# Fitting a nanobody to adenosylcobinamide kinase

How does a binder cover a greasy patch that is surrounded by charge? This site on a clostridial adenosylcobinamide kinase sets phenylalanines and a methionine among glutamates, lysines and arginines. Burying nonpolar side chains is generally favorable, but any charged group that loses its water in the process needs a new partner.

Target sequence: MKLYIGGAYQGQEELARQENPDGEIFERFHETIRGKVQKEGQEALAFAEMFCREHPEAVIVSDEVGSGVVPMAAEDRAFRETVGRVLCVIARNAEQVTRCVCGIGVRIK

Starting nanobody: QVQLAESGGGLVQAGGSLRLSCAASGRTSSIYLMGWFRQAPGKERDFVAGISVKSGSAYYADSVKGRFTITRDNYKNTLYLQMDSLKPEDTAVYYCKGYLRRSSGYYDDDVWGQGTLVTVSS

The two are predicted to dock like this:
């Protein structure tokens, strides 16, 4: 499993496609999690654990939603927190984690 | 596209056992994860157990670990929840959930059953 993360428009999707031309790529994973955000985030975390076991060779691409200014709306804070916790689950299961900054990938795992 | 139908709910005494079923129909090949959720009166819907379709790995909420067992029959496309050592706090409507895979790798479709009531009397 490989994880590519970065701020919005940092090029992580392009980099993931370039480095994994035959890979099973799951783009915009933070948006997949948005539909599962509930109080306490229990569903989203269980989903992440099960997803990692179902797709051991997946290439996951997600925005780092938790970076930057804390949102005022409670829903946006819940989403931000949930994505952060989910990405920790994915990173724990990944053999490689790459952070993309201005189109440049930096291996952080 | 995918329909889920729960069955097997009912009234049972504390310490008893019950087996829930969830029959999946339609485009069942798109299901990659399945789970059970429950909603007690006046409470939010809580995760109970989940299972990966490919690996068969099971996950449990702490409150049911060691008492509940999730399984599936891939041939029949049926999810089961074996509930043992039932407690009054297990009283809830139990919902089956399917997680659907899209061809584009973007996962945003989930399907719910209509629920089956489990009542555990003391």
């Amino acid at each position: 499993m490989k994880l590519y993360i970065g701020g919005a428009y940092q090029g992580q999707e392009e980099l993931a496609r370039q480095e994994n031309p035959d890979g099973e790529i799951f783009e915009r994973f933070h948006e997949t999690i948005r539909g599962k955000v509930q109080k306490e985030g229990q569903e989203a975390l269980a989903f992440a654990e099960m997803f990692c076991r179902e797709h051991p060779e997946a290439v996951i691409v997600s925005d780092e939603v938790g970076s930057g200014v804390v949102p005022m709306a409670a829903e946006d804070r819940a989403f931000r927190e949930t994505v952060g916790r989910v990405l920790c689950v994915i990173a724990r299961n990944a053999e490689q984690v790459t952070r993309c900054v201005c189109g440049i990938g930096v291996r952080i795992k | 596209q995918v329909q889920l139908a729960e069955s097997g709910g009912g009234l049972v005494q504390a310490g008893g056992s019950l087996r829930l079923s969830c029959a999946a129909s339609g485009r069942t090949s798109s299901i990659y994860l399945m789970g059970w959720f429950r909603q007690a009166p006046g409470k939010e819907r809580d995760f109970v157990a989940g299972i990966s379709v490919k690996s068969g790995s099971a996950y449990y909420a702490d409150s049911v670990k060691g008492r509940f067992t999730i399984t599936r029959d891939n041939y029949k496309n049926t999810l089961y929840l074996q509930m043992d050592s039932l407690k009054p706090e297990d009283t809830a409507v139990y919902y089956c959930k399917g997680y659907l895979r899209r061809s584009s790798g973007y996962y945003d479709d989930d399907v719910w059953g209509q629920g089956t009531l489990v009542t555990v009397s003391s």

All structures and binding effects described here are inferred by computation, not measured. Each mutant is compared with the parent sequence, meaning the best design up to that point. Mutations are always in the binder, and numbering runs sequentially along each chain, without an antibody scheme.

## 1. S52D+Y99K

Does S52D+Y99K reduce the binder's hold on the target?

Prediction: Yes, the hold is greatly reduced. In the parent sequence, S52 in CDR2 rests against target E54, while Y99 in CDR3 packs against target K36 and F47 and hydrogen-bonds to E43. The mutant cannot be placed reliably on the target. Repulsion is plausible at both positions, with aspartate near E54 and lysine near K36. Neither mutation is kept.

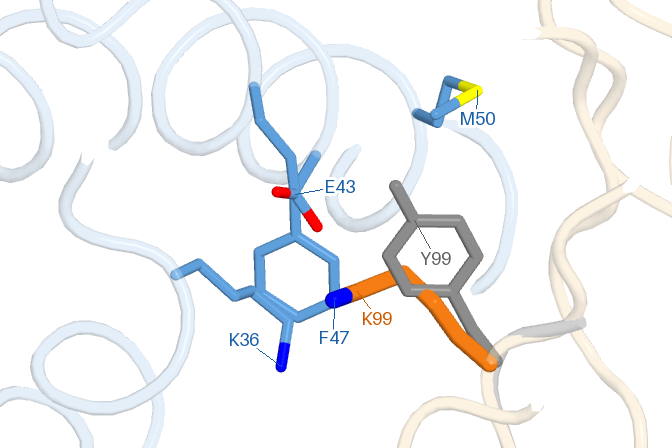
Y99K overlaid on the parent pose near target K36, E43 and F47, with the old side chain gray, the new one orange and target residues blue. Dashes in these pictures mark polar contacts in a single prediction; the discussion ignores those that don't recur across predictions.

## 2. Y106W+D110S

Where does Y106W+D110S stand relative to the parent sequence in binding the target?

Prediction: Far ahead. In CDR3, tryptophan 106 lies against target R28, as the tyrosine did. D110 forms a salt bridge with target K36 but also sits near the like-charged E43, whereas serine makes no lasting contact. Elsewhere, binder D62 gains a backbone hydrogen bond to target Q42, binder Y107 meets target H55, and binder Y32 leaves target F47.

Relief of repulsion, a broader ring or both could be responsible. This mutant becomes the parent sequence.

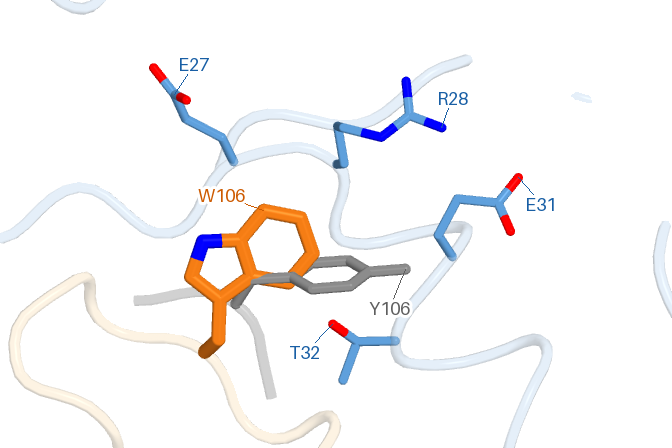
Y106W beside target E27, R28, E31 and T32.

## 3. S55T+Y99W

Would S55T+Y99W disrupt binding?

Prediction: Yes, severely. In CDR2, S55 only grazes target R53 and E54, and threonine adds a hydrogen bond to the R53 backbone. Tryptophan 99 covers target F47 and M50 but gives up the tyrosine's contact with K36 and hydrogen bond to E43. Binder Y32 also loses target H55, and the binder's framework F47 loses target Q42 and E43.

A bulkier ring lacking the hydroxyl may unsettle the interface, although the mutations are not tested separately. Both are dropped.

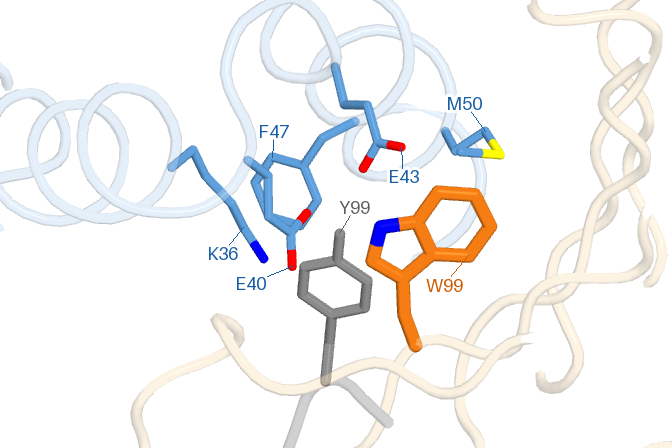
Y99W among target K36, E43, F47 and M50.

## 4. W106M

True or false: W106M binds less tightly than the parent sequence.

Prediction: True, it binds less tightly. Tryptophan leans on target R28, but methionine finds no stable partner, and neighboring binder Y107 loses its packing and hydrogen bond with target H55. A flat ring probably supports this part of CDR3 better than a flexible chain. W106 stays.

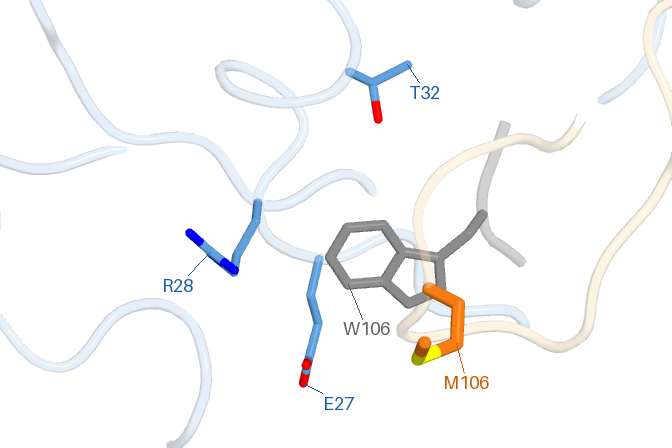
W106M near target E27, R28 and T32.

## 5. K54N+S104G

If K54N+S104G went into the binder, would the complex be more or less stable?

Prediction: More stable. Binder K54 in CDR2 has only a backbone hydrogen bond to target E54. Asparagine keeps it and adds packing and a side-chain hydrogen bond to the same glutamate. Position 104 in CDR3 makes no lasting contact before or after, though glycine may let the loop bend differently. Binder W106 gains target T32 and F51, binder D108 gains T32, and binder Y107 withdraws from target F51 and H55.

Either mutation could contribute, and both enter the parent sequence.

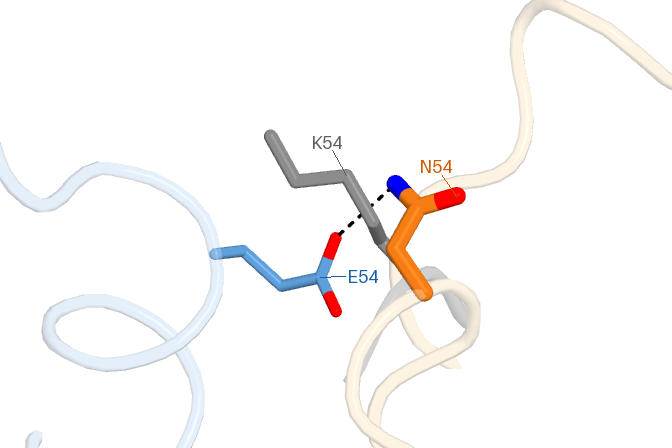
K54N beside target E54.

## 6. S55Y+R101W

Does S55Y+R101W loosen the binder's grip?

Prediction: Yes, the grip is looser. Tyrosine 55 trades the serine's backbone hydrogen bond to target E54 for packing against R53 and E54, and binder S57 gains a hydrogen bond to R53. In CDR3, tryptophan 101 still touches target E24 and F26 but lacks the arginine's salt bridge to E24 and hydrogen bond to H55. The new contacts apparently do not repay the polar ones lost. The parent sequence stands.

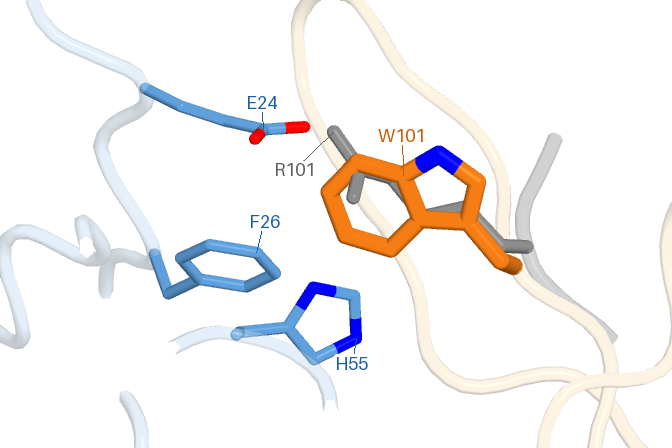
R101W with target E24, F26 and H55.

## 7. Y32V

How does Y32V compare with the parent sequence in binding?

Prediction: It falls far behind. Y32 in CDR1 lies against target F51, E54 and H55, and valine holds none of them, presumably because it is too short. Binder R101 also loses target F26 and H55, and binder W106 loses F51. Binder Y107 moves onto target F47, F51 and H55, evidently without making up the difference. Y32 is retained.

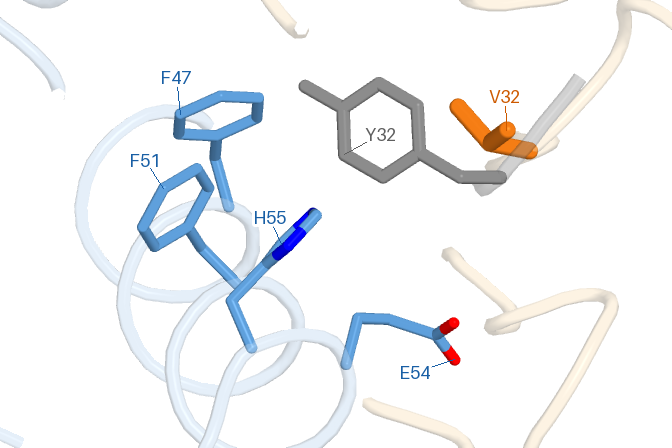
Y32V facing target F47, F51, E54 and H55.

## 8. S52R+W106Y

Would S52R+W106Y interfere with binding?

Prediction: Yes, drastically. In the parent sequence, S52 touches target M50 and hydrogen-bonds to E54, while W106 covers target F26, T32 and F51. No dependable arrangement emerges for the mutant. The starting design docks with tyrosine at 106, so crowding by arginine at 52 is a reasonable suspect, but the smaller ring may cost something too. Neither is carried forward.

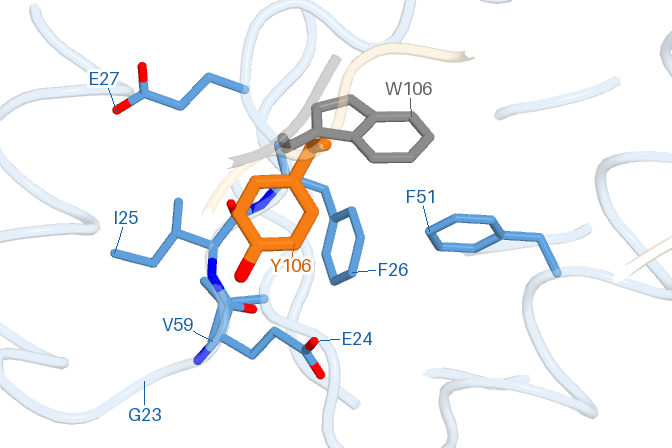
W106Y superimposed on the parent pose near target E24, F26, E27 and F51.

## 9. R101I

True or false: R101I binds more weakly than the parent sequence.

Prediction: True, and by a wide margin. Isoleucine can supply neither the salt bridge to target E24 nor the hydrogen bond to target H55, and the mutant's position on the target is uncertain. Together with mutant 6, this suggests that position 101 needs a long, charged hydrogen-bond donor more than nonpolar bulk. R101 stays.

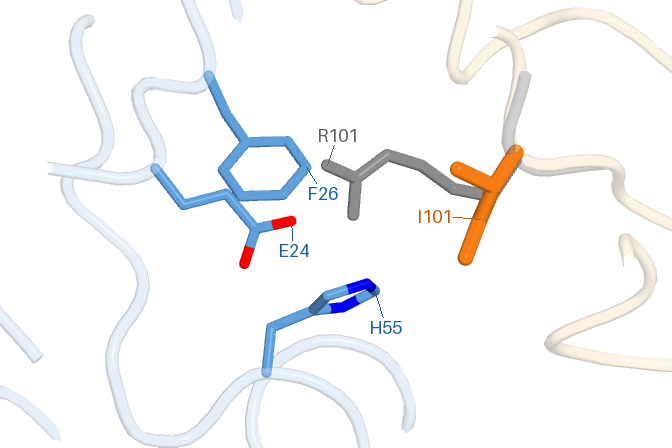
R101I laid over the parent pose beside target E24, F26 and H55.

## 10. D108W

With D108W in the binder, would the complex gain or lose stability?

Prediction: It loses a great deal. D108 in CDR3 sits against target T32 and forms a salt bridge with K36. Tryptophan removes the charge and adds considerable bulk, and either could explain why no trustworthy binding geometry results. The mutation is discarded.

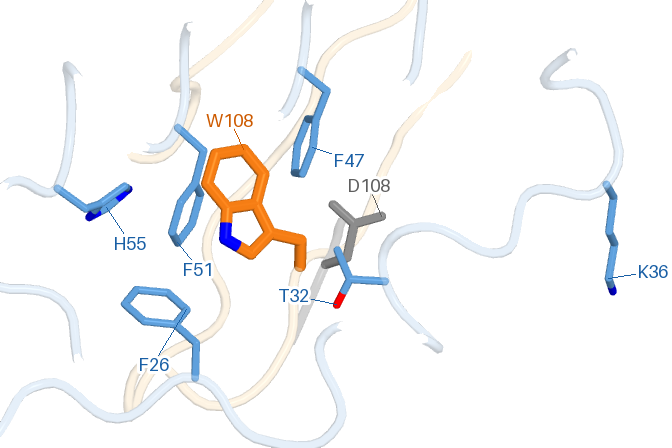
D108W among target F26, T32, K36, F47 and F51.

## 11. Y59R+D108Q

Does Y59R+D108Q weaken the hold on the target?

Prediction: Yes, very much. Y59 in CDR2 lies along a target helix at A46, E49 and M50. Arginine might in principle pair with E49, but it sacrifices the ring, while neutral glutamine at 108 cannot keep the salt bridge to target K36. The mutant does not dock convincingly, and the loss cannot be divided between its mutations. Both are set aside.

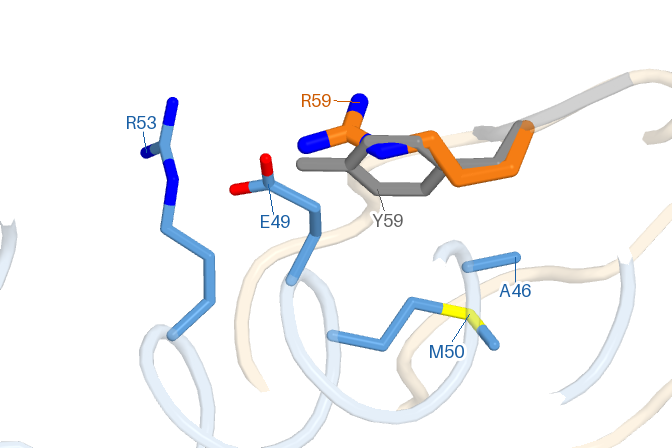
Y59R overlaid on the parent pose along target A46, E49, M50 and R53.

## 12. D108S

Where does D108S place against the parent sequence as a binder?

Prediction: Far behind. Serine is small and polar, so crowding is unlikely, yet the bound arrangement is again unresolved. What it shares with tryptophan and glutamine is the lack of negative charge, which points to the salt bridge with target K36 as the important feature. D108 remains.

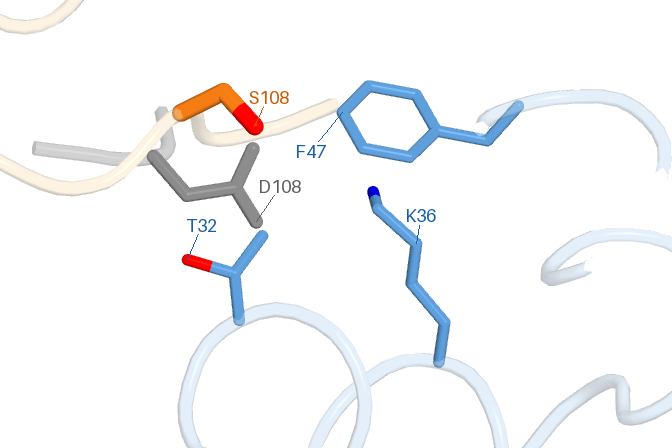
D108S near target T32, K36 and F47.

## 13. L33Y

Would L33Y disturb binding?

Prediction: Yes, binding is weaker. L33 in CDR1 touches target F47 and M50, whereas tyrosine keeps only M50. Next door, binder Y32 shifts from target F51, E54 and H55 onto F47. Binder W106 also gains target F47, and binder S55 gains a hydrogen bond to E54. The larger side chain seems to cost more by displacing Y32 than these contacts return, and it is not adopted.

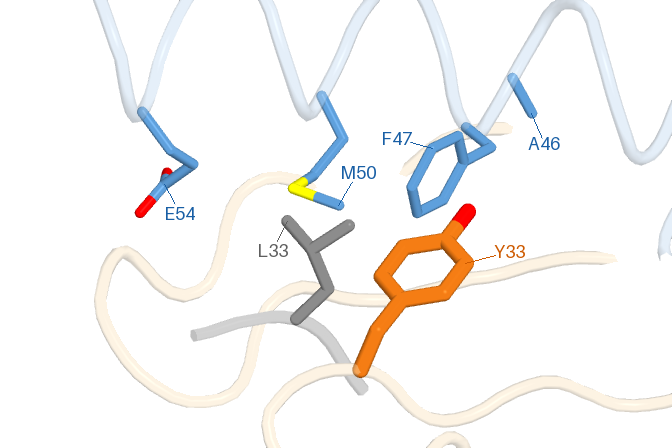
L33Y facing target A46, F47, M50 and E54.

## 14. Y32L+N54D

True or false: Y32L+N54D binds less tightly than the parent sequence.

Prediction: True, far less tightly. Leucine removes the ring that meets target F51, E54 and H55. Aspartate replaces an amide that can donate a hydrogen bond to target E54 with a charge that should repel it. Both are plausible liabilities, though the modelled complex is too uncertain to show the new contacts. The parent sequence is unchanged.

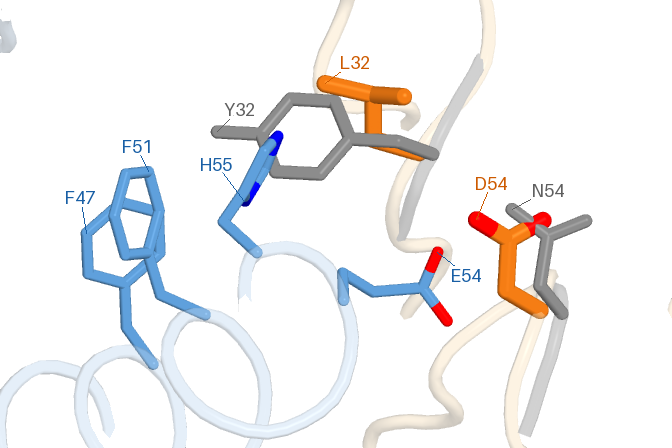
Y32L+N54D superimposed on the parent pose near target F47, F51, E54 and H55.

## 15. Y99I+D108Y

If the binder carried Y99I+D108Y, would the complex be more or less stable?

Prediction: Much less stable. Isoleucine cannot reproduce the hydrogen bond from Y99 to target E43, and tyrosine cannot replace the charge that D108 offers target K36. The mutant has no well-defined placement, in line with the other substitutions at 108, so the separate cost of Y99I is unknown. Neither mutation is kept.

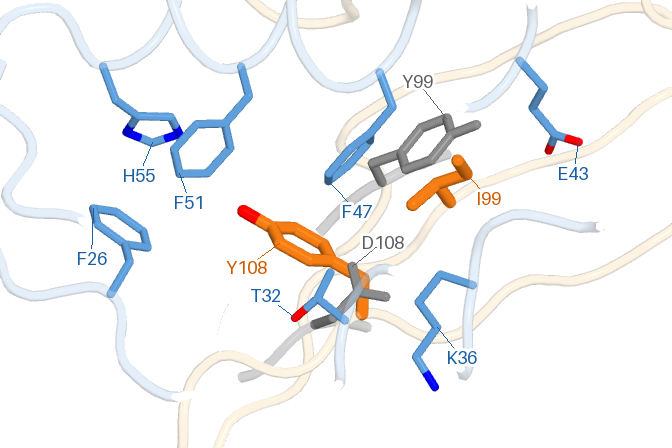
Y99I+D108Y among target T32, K36, E43, F47 and F51.

## 16. N54K+D108S

Does N54K+D108S reduce how well the binder holds on?

Prediction: Yes, sharply. Restoring lysine removes the amide that bonds to target E54, and serine removes the charge paired with target K36. No credible docking results. D108S does comparable predicted damage alone, so this pair reveals little about position 54. Both mutations are dropped.

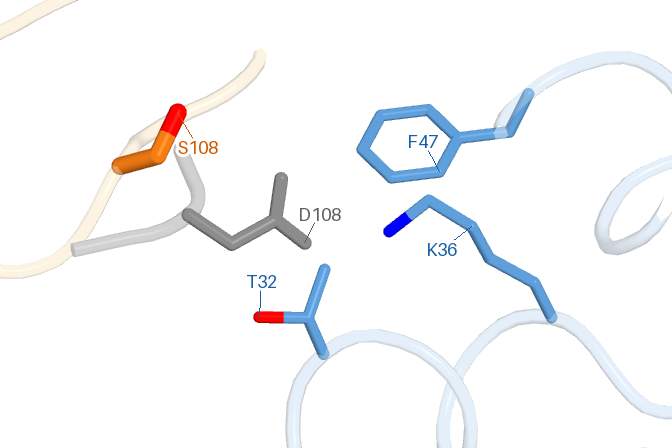
D108S laid over the parent pose beside target T32, K36 and F47.

## 17. L33A

Where does L33A stand relative to the parent sequence in binding?

Prediction: Far ahead. Alanine gives up the leucine's contact with target F47 but keeps M50. Binder Y99 leaves target K36 and gains M50, and binder S55 settles against target R53. Binder R101 exchanges its salt bridge with target E24 and its contact with F26 for a hydrogen bond to the backbone of target E54.

Alanine's own contacts do not explain the gain. Since the predictions order this position as alanine, then leucine, then tyrosine, a smaller side chain may let the surrounding loops seat better. L33A is kept.

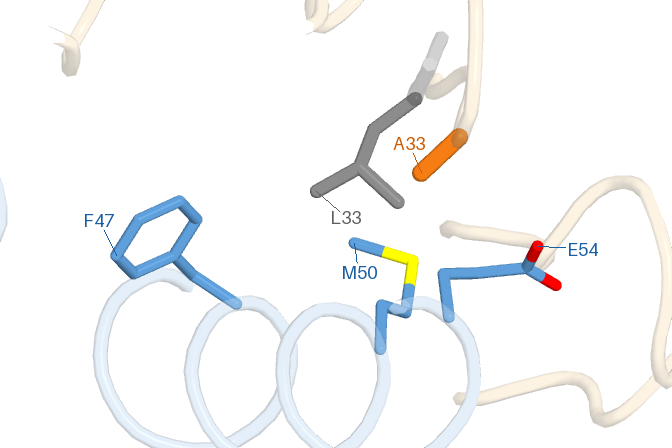
L33A facing target F47, M50 and E54.

## What the target wants from a binder

The best design overall is mutant 17, which carries L33A+K54N+S104G+Y106W+D110S and is predicted to bind far better than the starting nanobody, with a confidently modelled interface.

Final sequence: QVQLAESGGGLVQAGGSLRLSCAASGRTSSIYAMGWFRQAPGKERDFVAGISVNSGSAYYADSVKGRFTITRDNYKNTLYLQMDSLKPEDTAVYYCKGYLRRSGGWYDDSVWGQGTLVTVSS

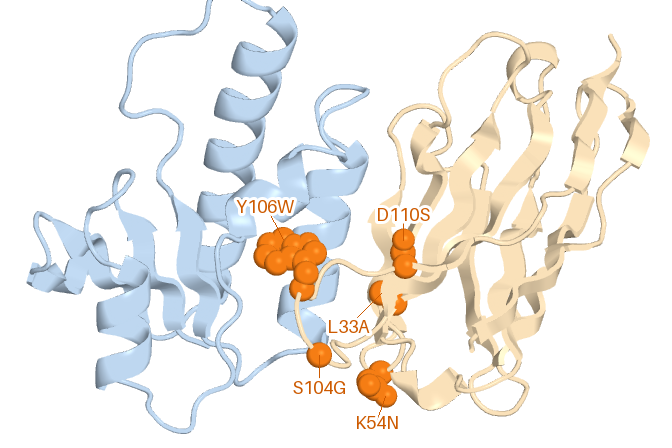
The whole final complex, with the target pale blue, the binder pale orange and side chains that differ from the start as orange spheres.

Over the nonpolar patch, the predictions favor aromatic side chains with room to settle. Binder Y32 covers target F51 and H55, binder Y59 lies on target A46 and M50, and binder Y99 covers target F47 and M50 while bonding to E43. A small alanine at 33 suits this arrangement. Binder W106 and Y107 extend the packing toward target E27 and T32, perhaps helped by glycine at 104.

Around the patch, they favor matched charges and hydrogen bonds. The clearest case is binder D108 with target K36. Target E54 is met by the neutral donors S52 and N54 and, in the final model, by a salt bridge from R101. Binder D46, K97 and R102 pair with target K39, E43 and E27 respectively, although no mutant tests them.

Single mutations argue against bulk at 33, a short aliphatic residue at 32, a flexible chain at 106, and loss of charge at 101 or 108. More tentatively, because the evidence comes from paired mutations, the predictions favor keeping tyrosine at 59 and 99, leaving 52 small and neutral, and avoiding acids at 54 and 110, where they would face target glutamates.